Biochemist: The target is N-(5'-phosphoribosyl)anthranilate isomerase from Pseudomonadota: MNIFIKICGITNPSDAKASLEYRADALGFIQTKKSKRFVSLETLNEIKREVGNNFLSVPVFVNPDRNQVLDFLNIFPNSIIQFHGDEEEDFCLSFKKPFIKALNVTNQKELLRDLNNFKKSHAYLLDSGDSENRGGTGETFDWKLIPKELSDKIIVAGGLNSNNINNLLDDYIPYGIDVSSGVESIIGVKDHKKIKNFIKTVRSYE

The starting minibinder is: MERLLRYLLSLPYFDLWRVYYAFRQYKAGDEEAKRDLEEIARKNGVSLEEAVEVMKAVFKENFGGFSDDD

Predicted starting complex, target first:
Amino acid sequence: MNIFIKICGITNPSDAKASLEYRADALGFIQTKKSKRFVSLETLNEIKREVGNNFLSVPVFVNPDRNQVLDFLNIFPNSIIQFHGDEEEDFCLSFKKPFIKALNVTNQKELLRDLNNFKKSHAYLLDSGDSENRGGTGETFDWKLIPKELSDKIIVAGGLNSNNINNLLDDYIPYGIDVSSGVESIIGVKDHKKIKNFIKTVRSYE
Amino acid sequence: MERLLRYLLSLPYFDLWRVYYAFRQYKAGDEEAKRDLEEIARKNGVSLEEAVEVMKAVFKENFGGFSDDD
């Protein structure tokens, strides 16, 4: 299989459609109102109506209650759930859906401990944010900290764009990559040419 | 047929999901998805028709009920 590509922060049907046309593997939908890329349940229904549900949807939660998760799943029942907060593994498992646990990369000791606390996670999204600034900082982290024995479960996120993706992929091929702001024209609105160019660059590493 | 079954069951979960997505796209008439499934079938020594039957069984077990309309 080629590198898994998730386009995160989808807020409208046009951006969803373009991402799928350029063969993104998954679409991320941010479900915290604290994010400028938050997408409402009403807009999710609009996206489903215009694009269908024949794609891999990934809701992104930060410390949700159960009803928030269930409300999303009522629209897209075959989702992979991304938990980006301080959730416990048992909580993540309780929905009986595959999940991605997002982890902030600060140093190798803490990273290995966090990975050990989420052994049953289906994948790990490694991000540059700290516990107070969860994701979306636009900066990269030291990719040398990534344990190579888990390569088939690692999704690299944080500050990726067409200009720096070669720096990652020349040295390390993760299972997947995640991009949000790096393919936007303005916050929360994708630049479809940037999406095309980003995906094209990643696909050249097959 | 056993080779393909072992291959599918050994995939990382998200890769199995990617095959499932391609399968649904193929059922909807997508030619690129068809080529993706043909490559999987070829690599595992089966025809596309044989691959589709194995995939139906695997997806039923891993993603719940599946109908011809899905």

Structural biologist: Every structure and effect we discuss is a computed prediction, not a measurement.

Biochemist: True or false: phenylalanine in place of the binder's Tyr21, with glutamate in place of Gly64, would boost affinity.

Structural biologist: True, predicted affinity rises sharply. In helix 2, position 21 gives up a hydrogen bond to the target's Asn54 backbone but adds Leu56 to its packing against Asn54 and Phe55. Glycine had no steady partner, whereas Glu64, in a loop, meets target Pro77, makes a backbone hydrogen bond to Asn78 and forms a salt bridge with Lys97. Either mutation could be responsible, and both enter the parent sequence.

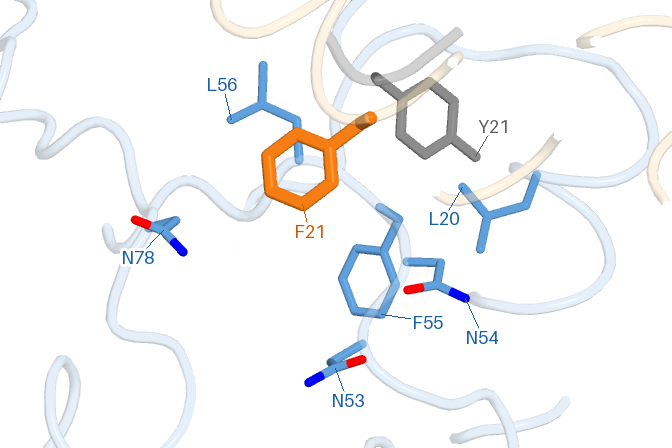
Phenylalanine in place of Tyr21 near target Asn54, Phe55 and Leu56, with the old side chain gray, the new one orange and target residues blue. Dashes in these pictures mark polar contacts in a single prediction; the description keeps to bonds found in a majority of the models.

Biochemist: Is methionine in place of Trp17, with glutamine in place of Glu32, an improvement or a regression?

Structural biologist: A predicted improvement. Met17 touches target Leu56, Ile80 and Pro98 as tryptophan did, and its flexible chain may fit that nonpolar patch more easily. Gln32, in helix 3, stays against target Arg23 without the salt bridge. Their effects can't be separated, and the parent sequence takes both.

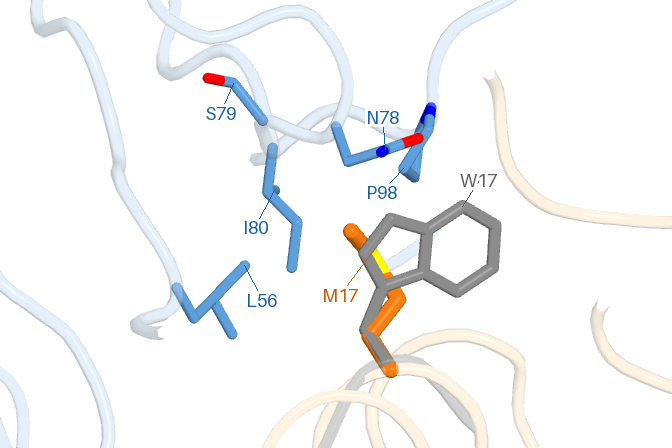
Methionine in place of Trp17, beside target Leu56, Ile80 and Pro98.

Biochemist: How does proline in place of Phe14 compare with the parent sequence?

Structural biologist: It matches closely in modelled affinity. This helix 2 position keeps target Phe4, Ile80 and Tyr175 but loses Ile100, His122 and Ala123. New contacts, including those from binder Pro12 and the Asp15 backbone to target Tyr175, may compensate. The mutation isn't kept.

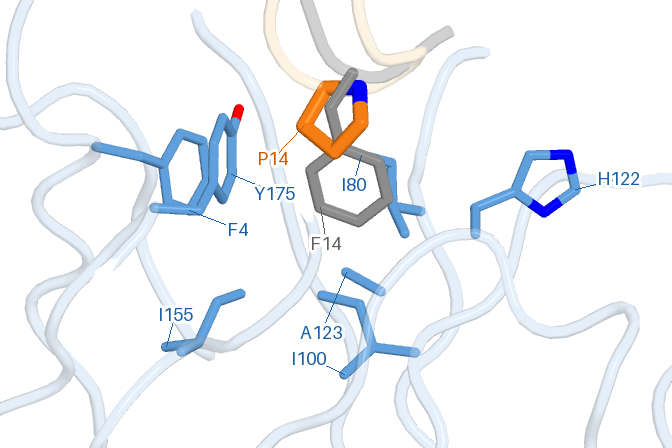
Proline in place of Phe14, near target Phe4, Ile80 and Tyr175.

Biochemist: Does the binder retain less affinity with glutamine in place of Phe21?

Structural biologist: Yes, it is predicted to retain less. The ring lay against target Asn54, Phe55 and Leu56, while glutamine reaches only Phe55. A polar amide probably covers this largely nonpolar surface poorly, and Phe21 stays.

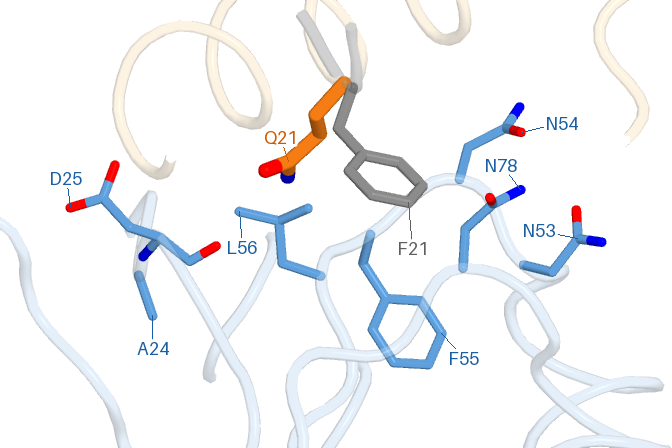
Glutamine in place of Phe21, with target Asn54, Phe55 and Leu56.

Biochemist: Help me understand how leucine in place of Phe21, with glutamate in place of Asp30, affects recognition.

Structural biologist: Predicted recognition suffers. Leucine touches the same target residues as the ring, though perhaps less fully. Loop residue 30 loses its salt bridge to target Arg23, which pairs with binder Asp36 instead, and binder Phe63 and Glu64 let go of target Asn78. The blame can't be divided, and neither mutation is kept.

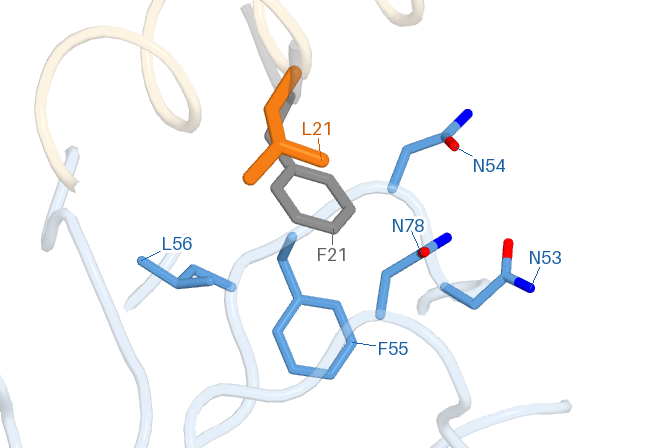
Leucine in place of Phe21, near target Phe55, Leu56 and Asn78.

Biochemist: True or false: tyrosine in place of Arg24 would raise affinity.

Structural biologist: False; computed affinity goes down. From helix 2, arginine hydrogen-bonds to target Asn53 and Asn54. Tyrosine merely rests against Asn54, and the neighbouring binder Gln25 loses its bond to that residue's backbone. A rigid ring may sit awkwardly on this polar loop. Arg24 remains.

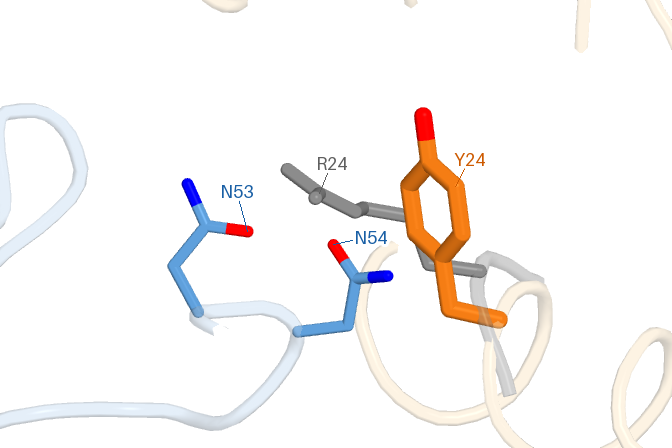
Tyrosine in place of Arg24, beside target Asn53 and Asn54.

Biochemist: The next step puts glutamate in place of Asp15 and lysine in place of Arg18. Improvement or regression?

Structural biologist: A regression in predicted binding, although both helix 2 charges are preserved. Arg18 lies against target Met1 and Phe4, hydrogen-bonds to Asn2 and Tyr175, and pairs with Asp25; lysine only grazes the site. Glu15 still bonds to target Tyr175 but loses aspartate's packing there and on Met1. Shape seems to matter beyond charge, with arginine's flat, branched tip able to serve several partners, but neither mutation is tested alone. Both are dropped.

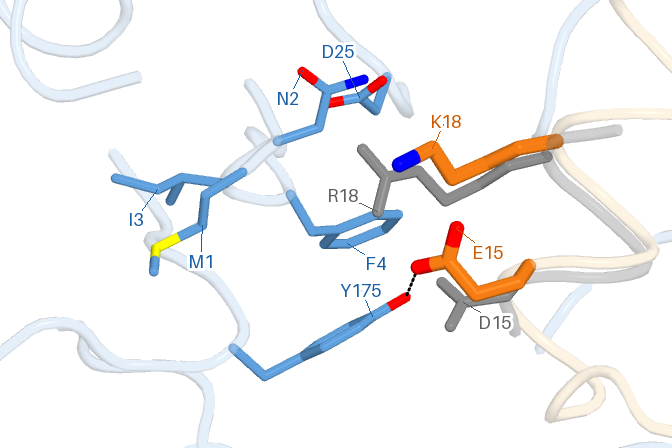
Lysine in place of Arg18 and glutamate in place of Asp15, with target Met1, Asn2, Asp25 and Tyr175.

Biochemist: I would like to know how tyrosine in place of Phe14, with asparagine in place of Glu64, compares with the parent sequence.

Structural biologist: It falls far short in predicted affinity. Tyr14 keeps the ring's contacts and adds hydrogen bonds to the target backbone at Phe99 and Ala123. Asn64, however, hardly reaches target Asn78 and Lys97, and the salt bridge is gone. Losing that anchor, burying a hydroxyl, or both could be costly, and the pair is set aside.

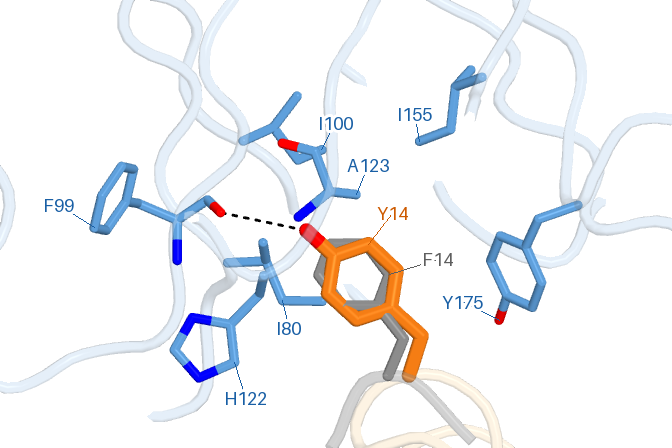
Tyrosine in place of Phe14, near target Phe99, Ile100 and Ala123.

Biochemist: Does tryptophan in place of Phe14 leave less affinity?

Structural biologist: Yes, less by prediction. It trades target His122 for Ile155 and gains a hydrogen bond to Tyr175, so the contacts don't explain the decline. The larger ring may crowd the pocket. The parent sequence is unchanged.

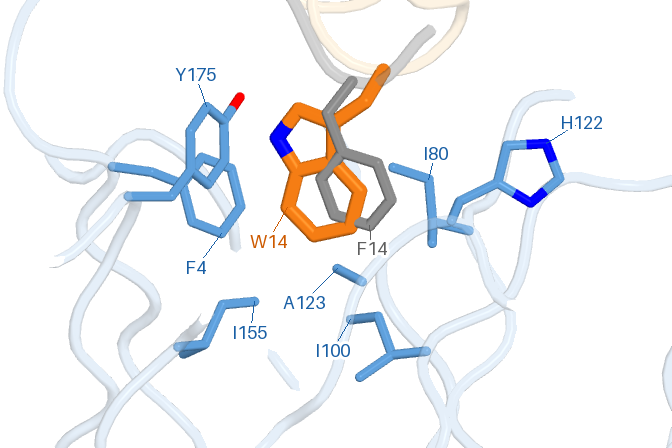
Tryptophan in place of Phe14, among target Ile80, Ile155 and Tyr175.

Biochemist: What happens to recognition with leucine in place of Arg18 and glutamate in place of Arg24?

Structural biologist: It suffers badly in the prediction. Arg18's whole network shrinks to leucine touching target Asp25, whose charge it cannot balance. Glu24 still lies against target Asn54 but no longer bonds to it or Asn53, plausibly because a carboxylate cannot donate hydrogen bonds. Both losses may contribute, and both arginines stay.

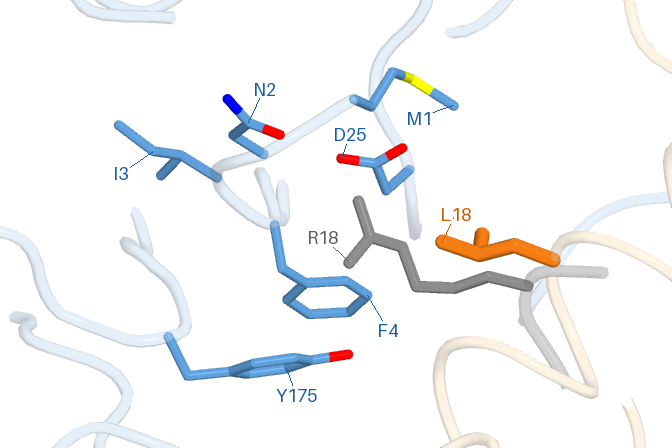
Leucine in place of Arg18, near target Asn2, Phe4 and Asp25.

Biochemist: True or false: tryptophan in place of Asp30 would strengthen binding.

Structural biologist: False; expected affinity stays level. Position 30 exchanges its salt bridge with target Arg23 for packing on Leu20. Binder Gln25 and Asp36 take up that arginine, while binder Phe63 and Glu64 lose contacts. Gains and losses apparently cancel, and Asp30 is retained.

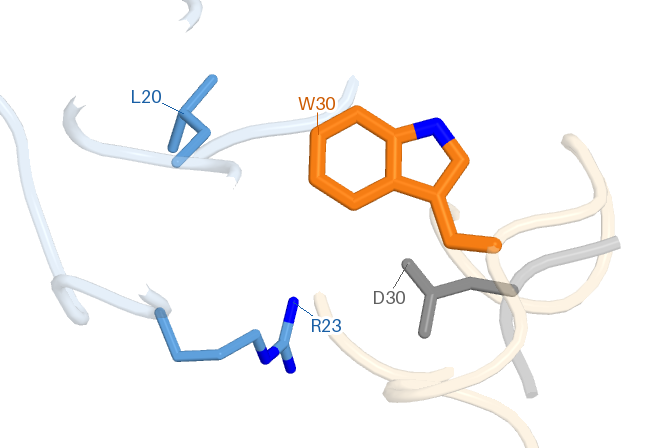
Tryptophan in place of Asp30, beside target Leu20 and Arg23.

Biochemist: Is leucine in place of Asp15, with threonine in place of Phe21, an improvement or a regression?

Structural biologist: A large predicted regression. Leu15 keeps the packing on target Met1 and Tyr175 but loses the hydrogen bond to Tyr175. Small, polar Thr21 holds only target Phe55, giving up Asn54 and Leu56. That echoes glutamine at 21, though this step doesn't isolate the cause. Neither mutation goes forward.

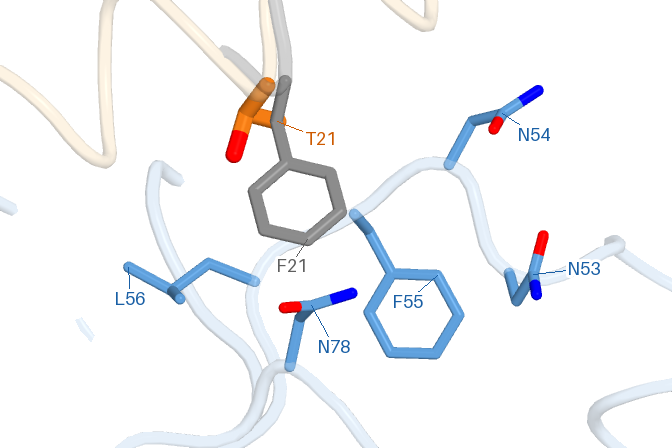
Threonine in place of Phe21, with target Asn54, Phe55 and Leu56.

Biochemist: How does arginine in place of Tyr13, with tyrosine in place of Phe21, measure up?

Structural biologist: It falls short of the parent sequence in modelled affinity and isn't kept. Arg13, in helix 2, retains target Pro98 and adds His122. Tyr21 keeps the ring's packing and bonds to the target's Asn78 backbone. These added contacts don't account for the loss; stripping water from the new polar groups might cost more than they return.

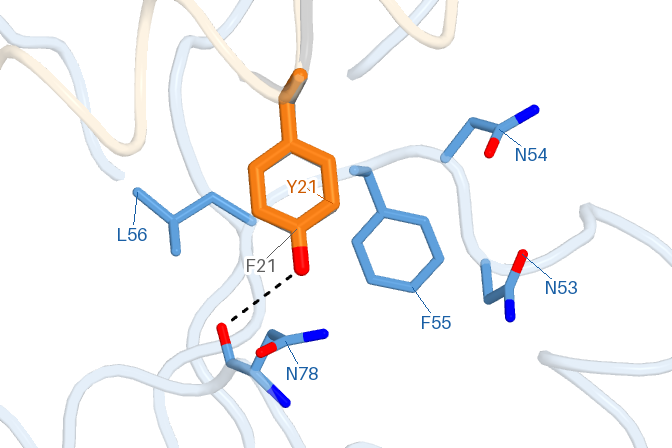
Tyrosine in place of Phe21, near target Phe55, Leu56 and Asn78.

Biochemist: Does the variant with leucine in place of Phe14 retain less affinity?

Structural biologist: No, it is predicted to hold far more. Leucine keeps target Phe4, Ile80 and Tyr175 while releasing Ile100, His122 and Ala123, and binder Tyr20 now meets target Asn78. Proline had the same partners without the gain, so contacts alone don't explain it. Perhaps leucine fits more comfortably than an aromatic ring and fills the space better than proline. Leu14 joins the parent sequence.

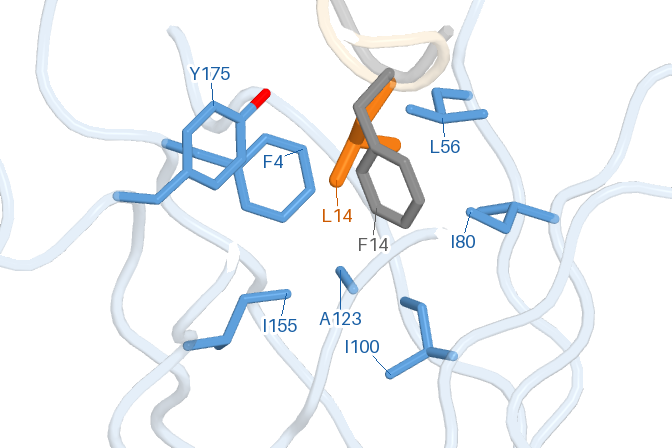
Leucine in place of Phe14, among target Phe4, Ile80 and Tyr175.

Biochemist: I wonder how tyrosine in place of both Gln25 and Glu64 affects recognition.

Structural biologist: Predicted recognition drops steeply. Tyr25, in helix 2, keeps the bond to the target's Asn54 backbone but loses the packing there. Tyr64 only brushes target Lys97, losing the salt bridge and the contacts with Pro77 and Asn78. Both steps that remove Glu64 fare very poorly, suggesting it matters, although each includes another mutation. The parent sequence stands.

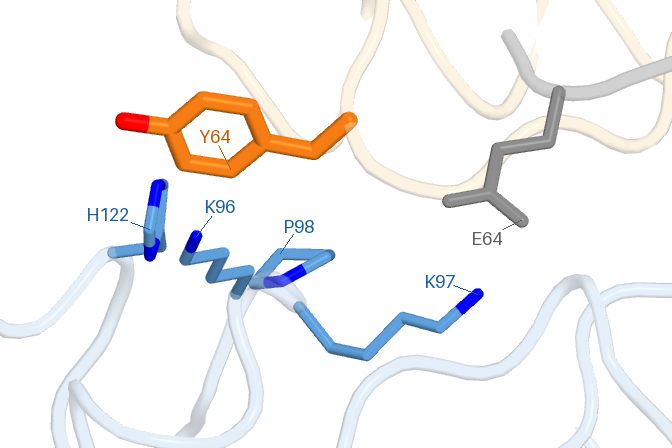
Tyrosine in place of Glu64, with the old binder laid onto the new pose, near target Lys97 and Pro98.

Biochemist: True or false: lysine in place of Arg24 would boost affinity.

Structural biologist: False; computed affinity is about the same, and arginine stays. Lysine rests on target Asn54 without arginine's hydrogen bonds to it and Asn53, so those seem dispensable. Tyrosine's earlier cost more likely reflects its shape, the lost charge or the disturbed binder Gln25.

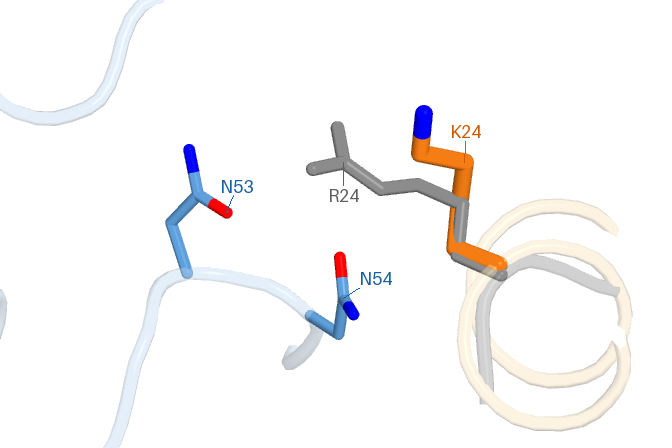
Lysine in place of Arg24, beside target Asn53 and Asn54.

Biochemist: Is phenylalanine in place of Gln25 an improvement or a regression?

Structural biologist: A predicted regression. The ring touches target Asn54 and additionally Phe55, but cannot make glutamine's hydrogen bond to the Asn54 backbone. The extra packing apparently doesn't make up for the polar amide, and Gln25 is kept.

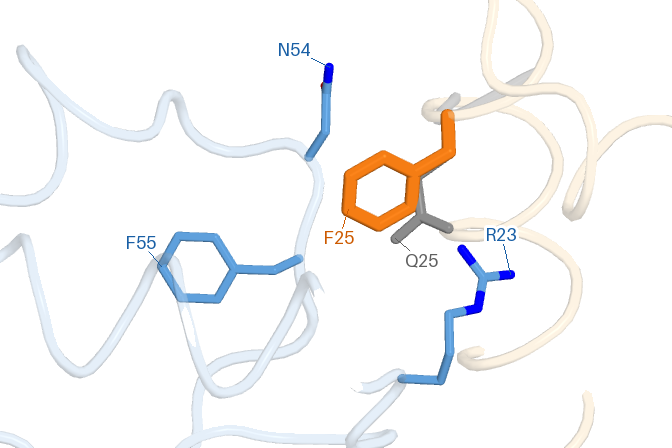
Phenylalanine in place of Gln25, near target Arg23, Asn54 and Phe55.

Biochemist: Which design ranks highest overall?

Structural biologist: The one carrying Leu14, Met17, Phe21, Gln32 and Glu64, which has a confidently modelled interface and is predicted to bind far better than the start: MERLLRYLLSLPYLDLMRVYFAFRQYKAGDEQAKRDLEEIARKNGVSLEEAVEVMKAVFKENFEGFSDDD

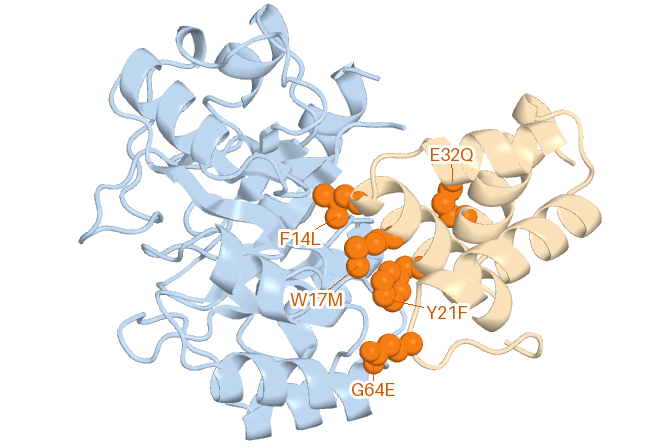
The whole final complex, with the target pale blue, the binder pale orange and side chains that differ from the start as orange spheres.

Biochemist: So what does this target want from a binder?

Structural biologist: The predictions favor a helix with a well-fitted nonpolar face. Leu14, the clearest single gain, sits against target Phe4, Ile80 and Tyr175. Binder Met17 covers target Leu56, Ile80 and Pro98, and binder Phe21 lies along target residues 54 to 56.

Around that face, they favor polar partners: Asp15 for target Tyr175, Arg18 for target Asn2 and Asp25, Gln25 for the target's Asn54 backbone, and Glu64 for target Lys97. The support for binder positions 15, 17, 18 and 64 comes only from paired mutations. Position 24 accepts arginine or lysine, and position 30 tolerates even tryptophan.

They argue against enlarging the ring at 14, placing polar residues at 21, putting aromatics at 24 or 25, and giving up Arg18 or Glu64. Extra contacts alone are a poor guide, since fit appears to count for more.